Engineer: The target is a CHY-type domain-containing protein: MPTIQGFPIDDETRCIHYQQEIDVVAIQFACCGQFYPCYKCHAESVGHEIKTWPKSEFGANAIYCGKCRKTMAISDYLEKGECTHCGTRFNPGCARHYHIYFDV

The starting minibinder is: QSREERNERRLRRLEEAVARGEATLEDARRLIREMAEENRREGRPNDKEDKRFYQRLVDALARNGLSGRAVARMDDREGP

Folding the sequences together gives this model.
Amino acid sequence: MPTIQGFPIDDETRCIHYQQEIDVVAIQFACCGQFYPCYKCHAESVGHEIKTWPKSEFGANAIYCGKCRKTMAISDYLEKGECTHCGTRFNPGCARHYHIYFDV
Amino acid sequence: QSREERNERRLRRLEEAVARGEATLEDARRLIREMAEENRREGRPNDKEDKRFYQRLVDALARNGLSGRAVARMDDREGP
């Protein structure tokens, strides 16, 4: 299981920035390979620029589900907005930020 | 002493240690986690005051070179 960096406030990856019941995702960043609850957590933790995942790498298991603690592919996350393992729905507002993490 | 007074004292102590080079990023992460766990045990959601404490600590880390830059807050309802 990956270590969640940044500033999580519980075991389900809610962080100091996003604390709704459905804020249970963490993302592996292409630039450093570490998992953060959100891009703000990343920016506050590191001094380097974000690199997005290229489309050729959307098969990577870079999406962590805070509910079941399993990872899933980027392509499934972008398509479904829910965990492929446990079915928990992620915050639909995450879709406004996909371009921060992925080349979409 | 009140929760606010306790948290203010803990935060001041950690800020001073950060300024002296005696505290780490992990110490700050631990304090944030402890504050949030205390809220959960007491059935209290994190509120606007707790968010101010978190932001103040992140700002102190950034000022002392222990983290990246502080980020302007966005509406929590947008999602990660």

Analyst: All structures here are model-generated, and their binding effects are predicted rather than measured.

Engineer: What happens with R33E in the binder's helix 2 and V71F in its tail?

Analyst: The modelled interaction gets much weaker. Binder Arg33 originally forms a salt bridge with target Asp11 and lies against Asp10, so glutamate probably meets repulsion. Binder Val71 rests on target Lys40 and Glu44, but the variant has no reliable pose to show how phenylalanine fits.

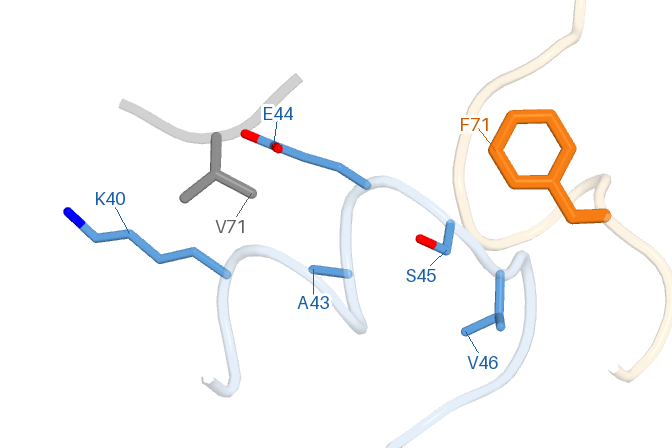
V71F is overlaid on the parent pose near target Lys40 and Glu44, with the old side chain gray, the new one orange and target residues blue. Each close-up shows one of several predicted models, with close polar atoms joined by dashes; the description keeps to bonds found in a majority of the models.

Engineer: How about N46F, in the loop after helix 2, with E78L in the tail?

Analyst: This pair is predicted to be beneficial, and the design becomes the parent sequence. Where asparagine hardly reaches the target, Phe46 packs against target Ile9 and Ile16, plausibly burying hydrophobic surface. Leu78 trades a hydrogen bond to target His97 for packing on Arg96 and His97, plus a backbone bond to Asn91. Either substitution could supply the gain.

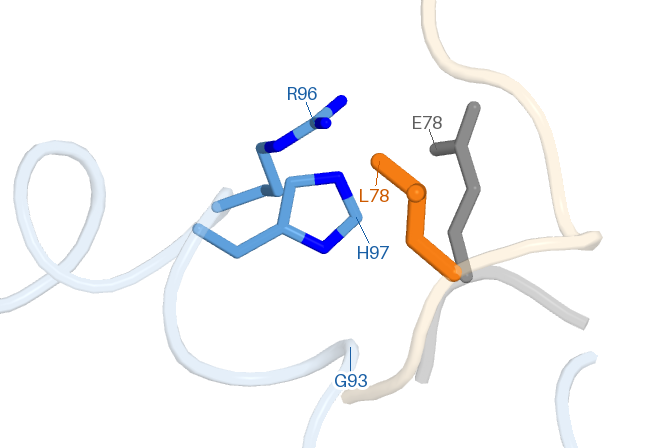
E78L is shown with target Gly93, Arg96 and His97.

Engineer: And Y54E in helix 3 with D75E in the tail?

Analyst: That design underperforms badly in silico. Binder Tyr54 normally contacts target Phe7, Ile16 and His17 and hydrogen-bonds to Glu44, whereas binder Asp75 is peripheral. A carboxylate may suit neither those hydrophobic neighbours nor the acid, though no dependable pose emerges.

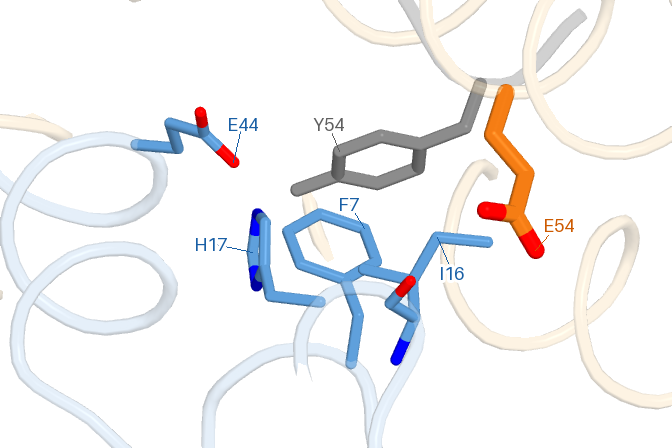
Y54E is overlaid on the parent pose among target Phe7, Ile16, His17 and Glu44.

Engineer: What do the tail substitutions S67Y and G79P do?

Analyst: The result is expected to be a far weaker binder. Tyr67 gains a hydrogen bond to target Glu44, but Pro79 loses glycine's backbone bond to target His97. Binder Arg29 also loses contacts with target Ile4 through Gly6. Proline may forbid a backbone shape the tail needs.

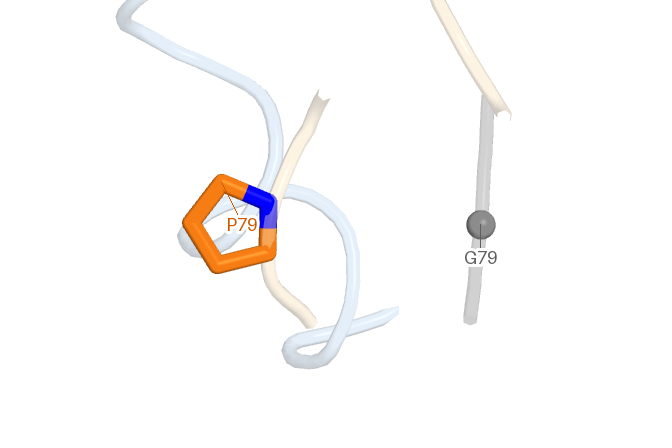
G79P is shown with the old binder laid onto the new pose and no target residue near enough to draw.

Engineer: Suppose helix 2 takes R33M and A36S.

Analyst: The modelled interaction gets weaker. Met33 still lies along target Ile9 and Asp10 but cannot form the salt bridge to Asp11, while Ser36 keeps alanine's contact with target Ile9. The missing charge pair is a plausible cause, although serine is also more polar against that isoleucine.

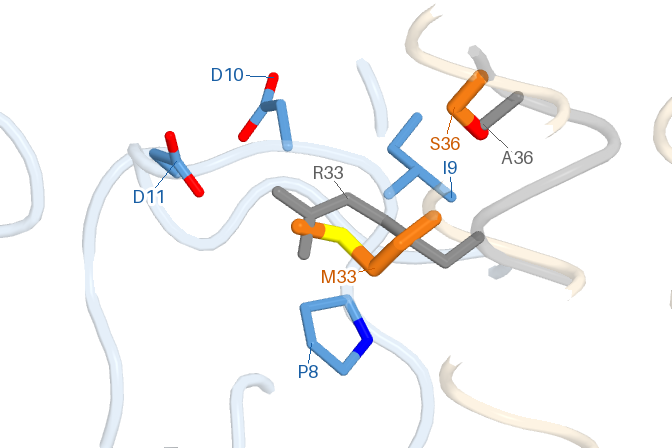
R33M and A36S appear beside target Pro8, Ile9, Asp10 and Asp11.

Engineer: What about D76W and G79W in the tail?

Analyst: Together they are predicted to be strongly deleterious. In the parent sequence, Asp76 only grazes the target and Gly79 bonds through its backbone to target His97. The bulky rings may not fit, but the variant cannot be placed with confidence.

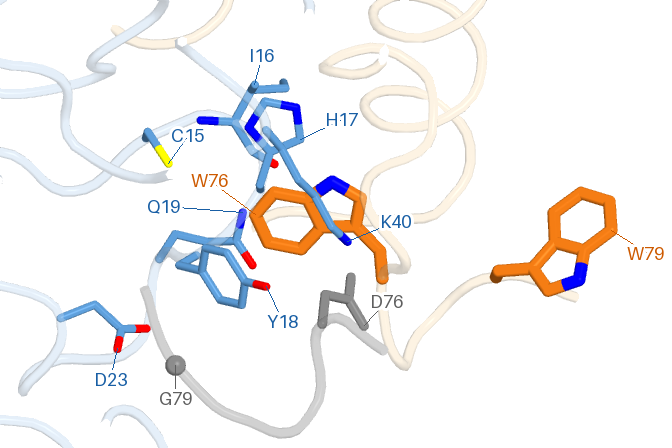
G79W and D76W are overlaid on the parent pose near target Tyr18, Asp23 and Lys40.

Engineer: How do S67R and A70N fare, earlier in the tail?

Analyst: They underperform by a wide margin in silico. Arg67 settles against target Glu44 and Ser45, and Asn70 stays marginal. However, backbone hydrogen bonds disappear between binder Gly68 and target Glu44, and between binder Leu78 and target Asn91, suggesting that the tail shifts.

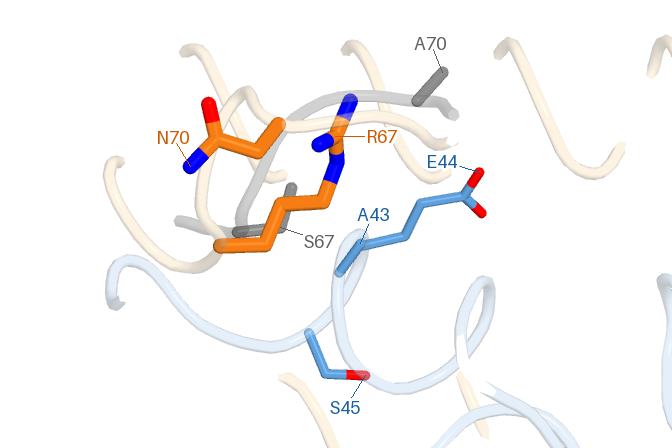
S67R and A70N are shown with target Ala43, Glu44 and Ser45.

Engineer: And R33I with Y54K, in helices 2 and 3?

Analyst: This design is expected to be a much weaker binder. Isoleucine cannot pair with target Asp11, and lysine replaces an aromatic ring with a charge beside target Phe7 and Ile16. Either could hurt, and there is no trustworthy pose to examine.

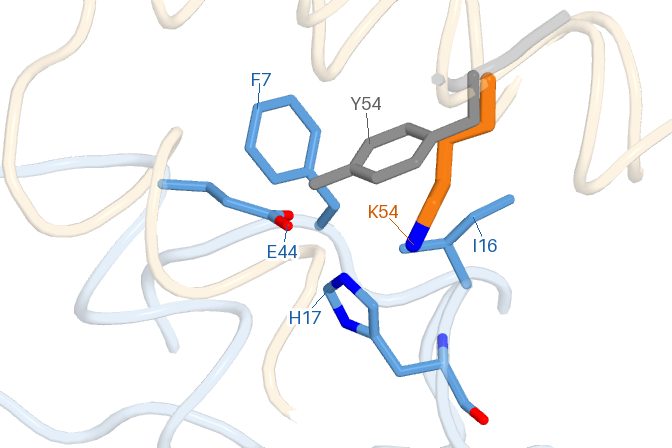
Y54K is overlaid on the parent pose near target Phe7, Ile16 and Glu44.

Engineer: What comes of I32S in helix 2 with L78F in the tail?

Analyst: The modelled interaction gets far weaker. Phe78 keeps leucine's contacts and adds target Gly93, but Ser32 largely lets go of target Phe7. Binder Leu25 also leaves that ring, and binder Arg29 loses its bonds to the target backbone. This points toward a loosened hydrophobic cluster around helix 2.

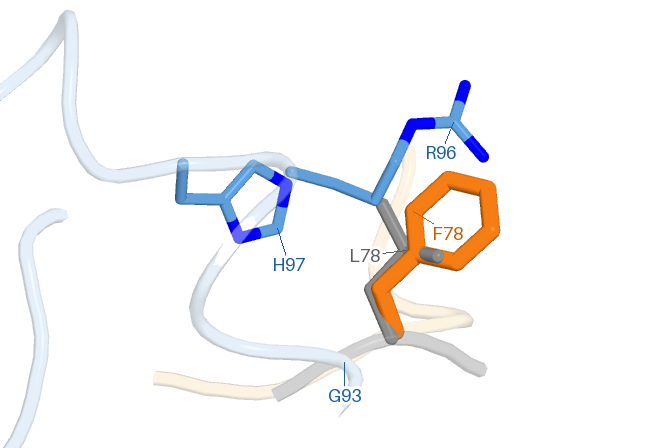
L78F appears beside target Gly93, Arg96 and His97.

Engineer: What about Q55Y in helix 3 with S67A in the tail?

Analyst: The design outperforms the parent sequence in silico and replaces it. Tyr55 only brushes target His17 and Glu44, and Ala67 is as peripheral as serine, so direct contacts explain little. The benefit may be indirect: binder Arg73 gains a backbone hydrogen bond to target Lys40, and binder Asp75 bonds to target Tyr18 and Tyr39.

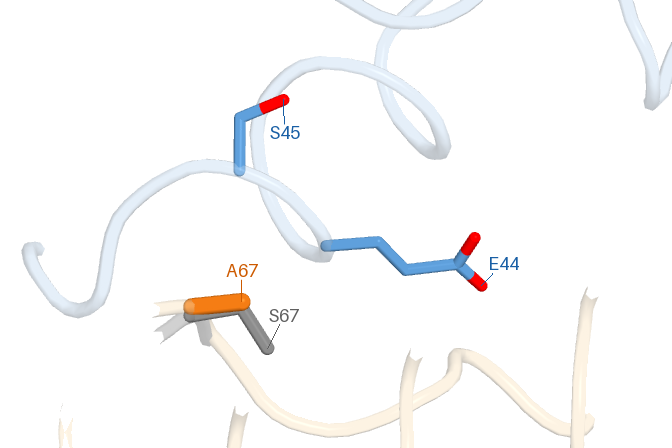
S67A is shown with target Glu44 and Ser45.

Engineer: How does Y54R do with L66A, just past helix 3?

Analyst: The pair is predicted to be highly deleterious. Binder Leu66 scarcely meets the target, though it might support the binder's fold. Arg54 could in principle pair with target Glu44, but it also brings charge toward Phe7 and Ile16. No convincing pose is available to settle the cause.

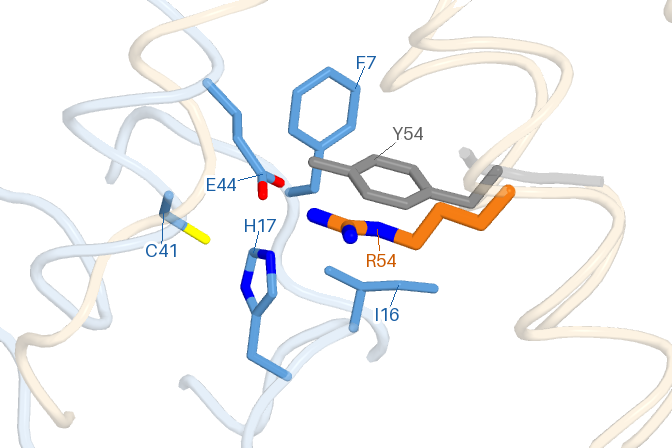
Y54R is overlaid on the parent pose among target Phe7, Ile16, His17 and Glu44.

Engineer: And L25G in helix 2 with A70E in the tail?

Analyst: A much weaker binder is expected. Gly25 gives up leucine's packing against target Phe7 and Ser45 and may destabilize the helix. Glu70 puts a negative charge near target Glu44, which loses its hydrogen bonds to the backbone of binder Gly68 and Val71. Both substitutions look unfavorable.

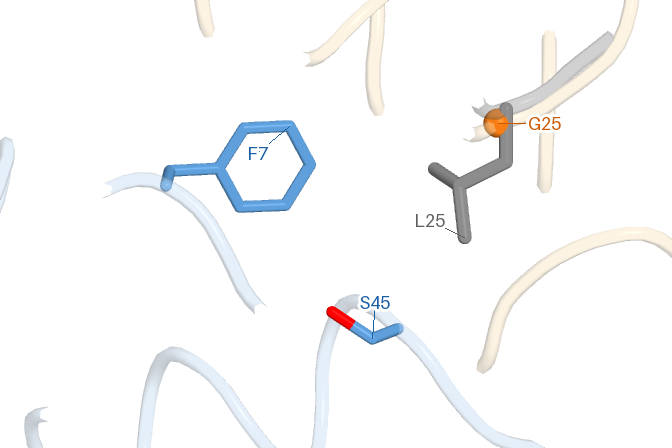
L25G appears beside target Phe7 and Ser45.

Engineer: What happens at the tail's tip with L78E and P80K?

Analyst: The modelled interaction gets weaker. Glu78 gains a salt bridge to target Arg96 but loses backbone bonds to Asn91, Gly93 and Cys94. Lys80 occupies proline's pocket by target Tyr18, Asp23 and Val25 and adds hydrogen bonds, while binder Arg73 and Asp75 lose theirs. Burying a flexible, charged side chain may cost more than it returns.

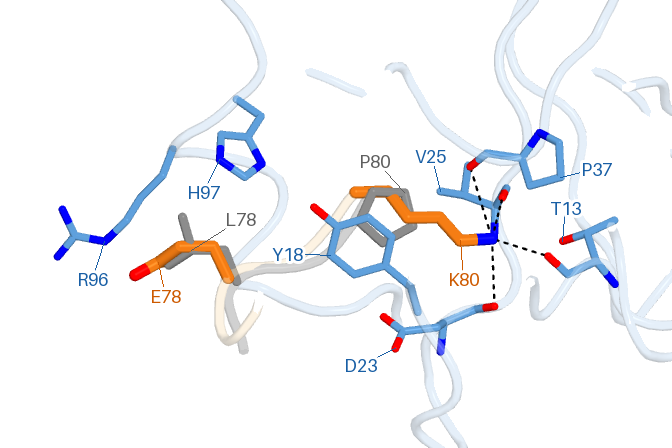
P80K and L78E are shown with target Tyr18, Asp23, Val25 and Arg96.

Engineer: Suppose helix 2 carries A28K and R33D.

Analyst: That design underperforms severely in silico. Lys28 reaches further than alanine, contacting target Phe7 and pairing with Glu44, but binder Tyr54 loses that same phenylalanine. Binder position 33 only skims target Pro8 both before and after, so a broken salt bridge is not the explanation. Aspartate may instead weaken the helix or repel the nearby acids.

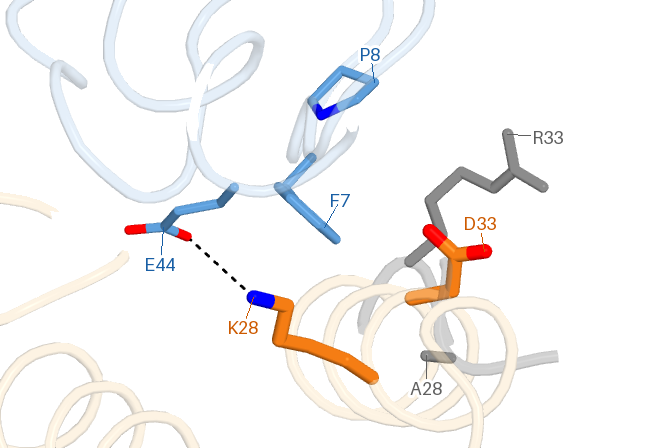
R33D and A28K appear with target Phe7, Pro8 and Glu44.

Engineer: What about R29E in helix 2 with Y54L in helix 3?

Analyst: They are predicted to be strongly deleterious. Binder Arg29 hydrogen-bonds to the backbone of target Ile4, Gln5 and Gly6, whereas glutamate cannot donate such bonds and almost loses contact. Leu54 keeps only target Ile16. The lost arginine network is a likely contributor, although it is not tested alone.

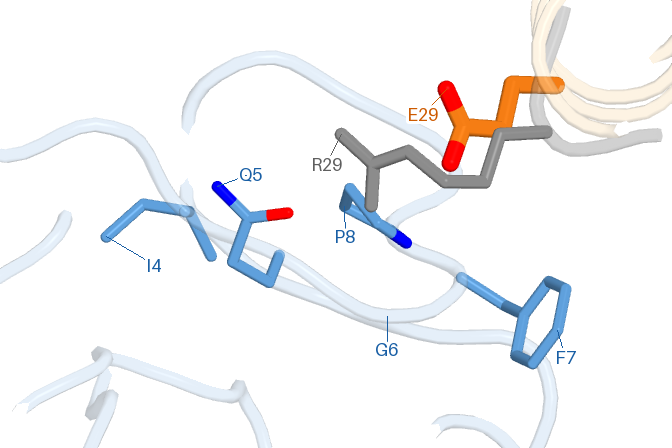
R29E is shown along target Ile4 through Pro8.

Engineer: And L78F with G79M in the tail?

Analyst: This is expected to be a weaker binder. Met79 takes over the packing against target Arg96 and His97, while Phe78 leaves that site and loses leucine's backbone bonds. Phe78 stays in place when paired with I32S, so the new side chain at 79 probably drives the rearrangement.

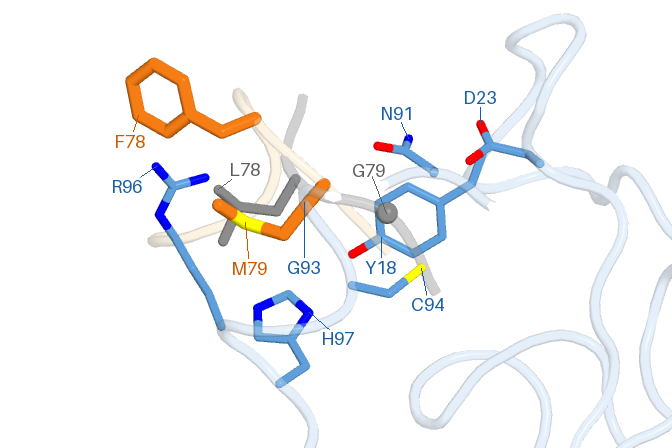
G79M and L78F appear near target Tyr18, Gly93, Arg96 and His97.

Engineer: How does Y54A in helix 3 fare with L78E in the tail?

Analyst: The modelled interaction gets stronger, making this the parent sequence. Ala54 retains only target Ile16, but binder Ile32 now reaches that residue too, and binder Lys51 and Tyr55 engage target His17. A small side chain may let its neighbours approach. Glu78 forms a salt bridge with target Arg96, this time with binder Pro80 intact. Neither substitution can take sole credit.

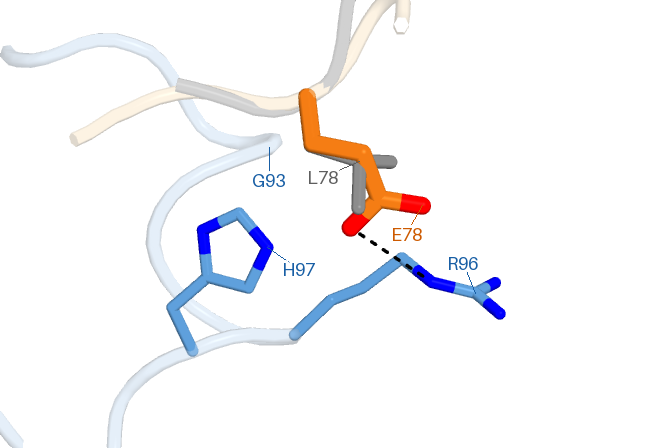
L78E is shown with target Gly93, Arg96 and His97.

Engineer: What do K51Y in helix 3 and G79V in the tail give?

Analyst: The design greatly underperforms in silico. In the parent sequence, Lys51 bonds to the backbone of target His17, and Gly79 to target Gly93 and His97. Tyrosine may not reproduce lysine's bond, and branched valine may distort the tail, but the variant's placement is too uncertain to tell.

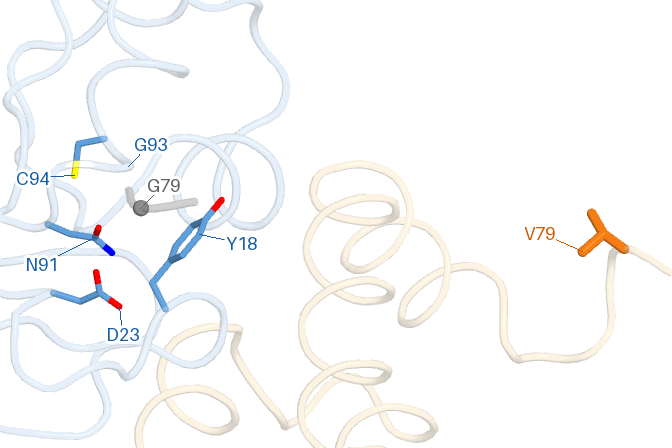
G79V is overlaid on the parent pose near target Tyr18, Asn91 and Gly93.

Engineer: And the loop substitutions F46E and A67V?

Analyst: The modelled interaction gets much weaker. Glu46 keeps target Gln19 but abandons Ile9 and Ile16, while Val67 remains marginal. Binder Arg29 also loses its bond to target Ile4. Uncovering the isoleucines is the likeliest cost.

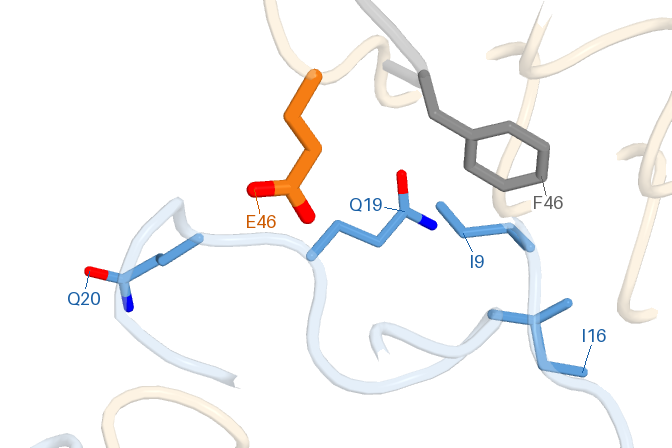
F46E appears beside target Ile9, Ile16 and Gln19.

Engineer: Which design is best overall?

Analyst: The one carrying N46F, Y54A, Q55Y and S67A, with position 78 back at its original glutamate. It is expected to be a far stronger binder than the start, and its interface is modelled with confidence.

Its sequence is: QSREERNERRLRRLEEAVARGEATLEDARRLIREMAEENRREGRPFDKEDKRFAYRLVDALARNGLAGRAVARMDDREGP

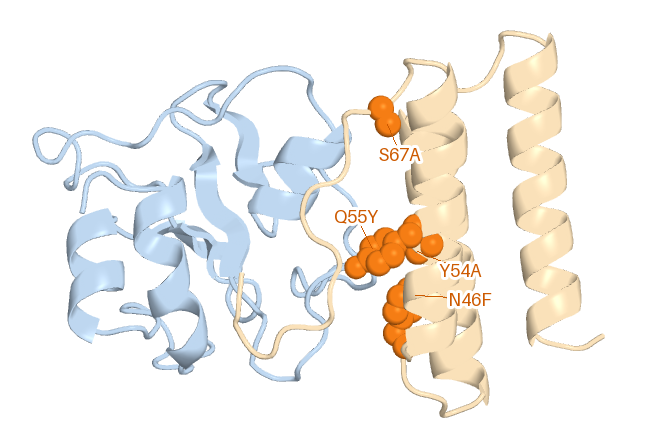
The whole final complex shows the target in pale blue, the binder in pale orange and the side chains that differ from the start as orange spheres.

Engineer: What does this target want from a binder?

Analyst: The predictions favor hydrophobic cover for target Phe7, Ile9 and Ile16, supplied by binder Leu25, Ile32 and Phe46. They also favor arginine at binder position 29, to bond with the target backbone, and at 33, near target Asp10 and Asp11. On helix 3, a small Ala54 works alongside Lys51 and Tyr55, which engage target His17.

In the tail, they favor small residues at 67 and 70, preserving backbone bonds to target Ala43 and Glu44. At the tip, the preferred combination is Glu78 facing target Arg96, glycine at 79, and Pro80 in the pocket by target Tyr18 and Val25.

Designs fare worse in silico with charge at binder position 54, acids at 29, 33, 46 or 70, lysine at 80, or a side chain at 79. Because the substitutions come in pairs, each of these preferences remains an inference.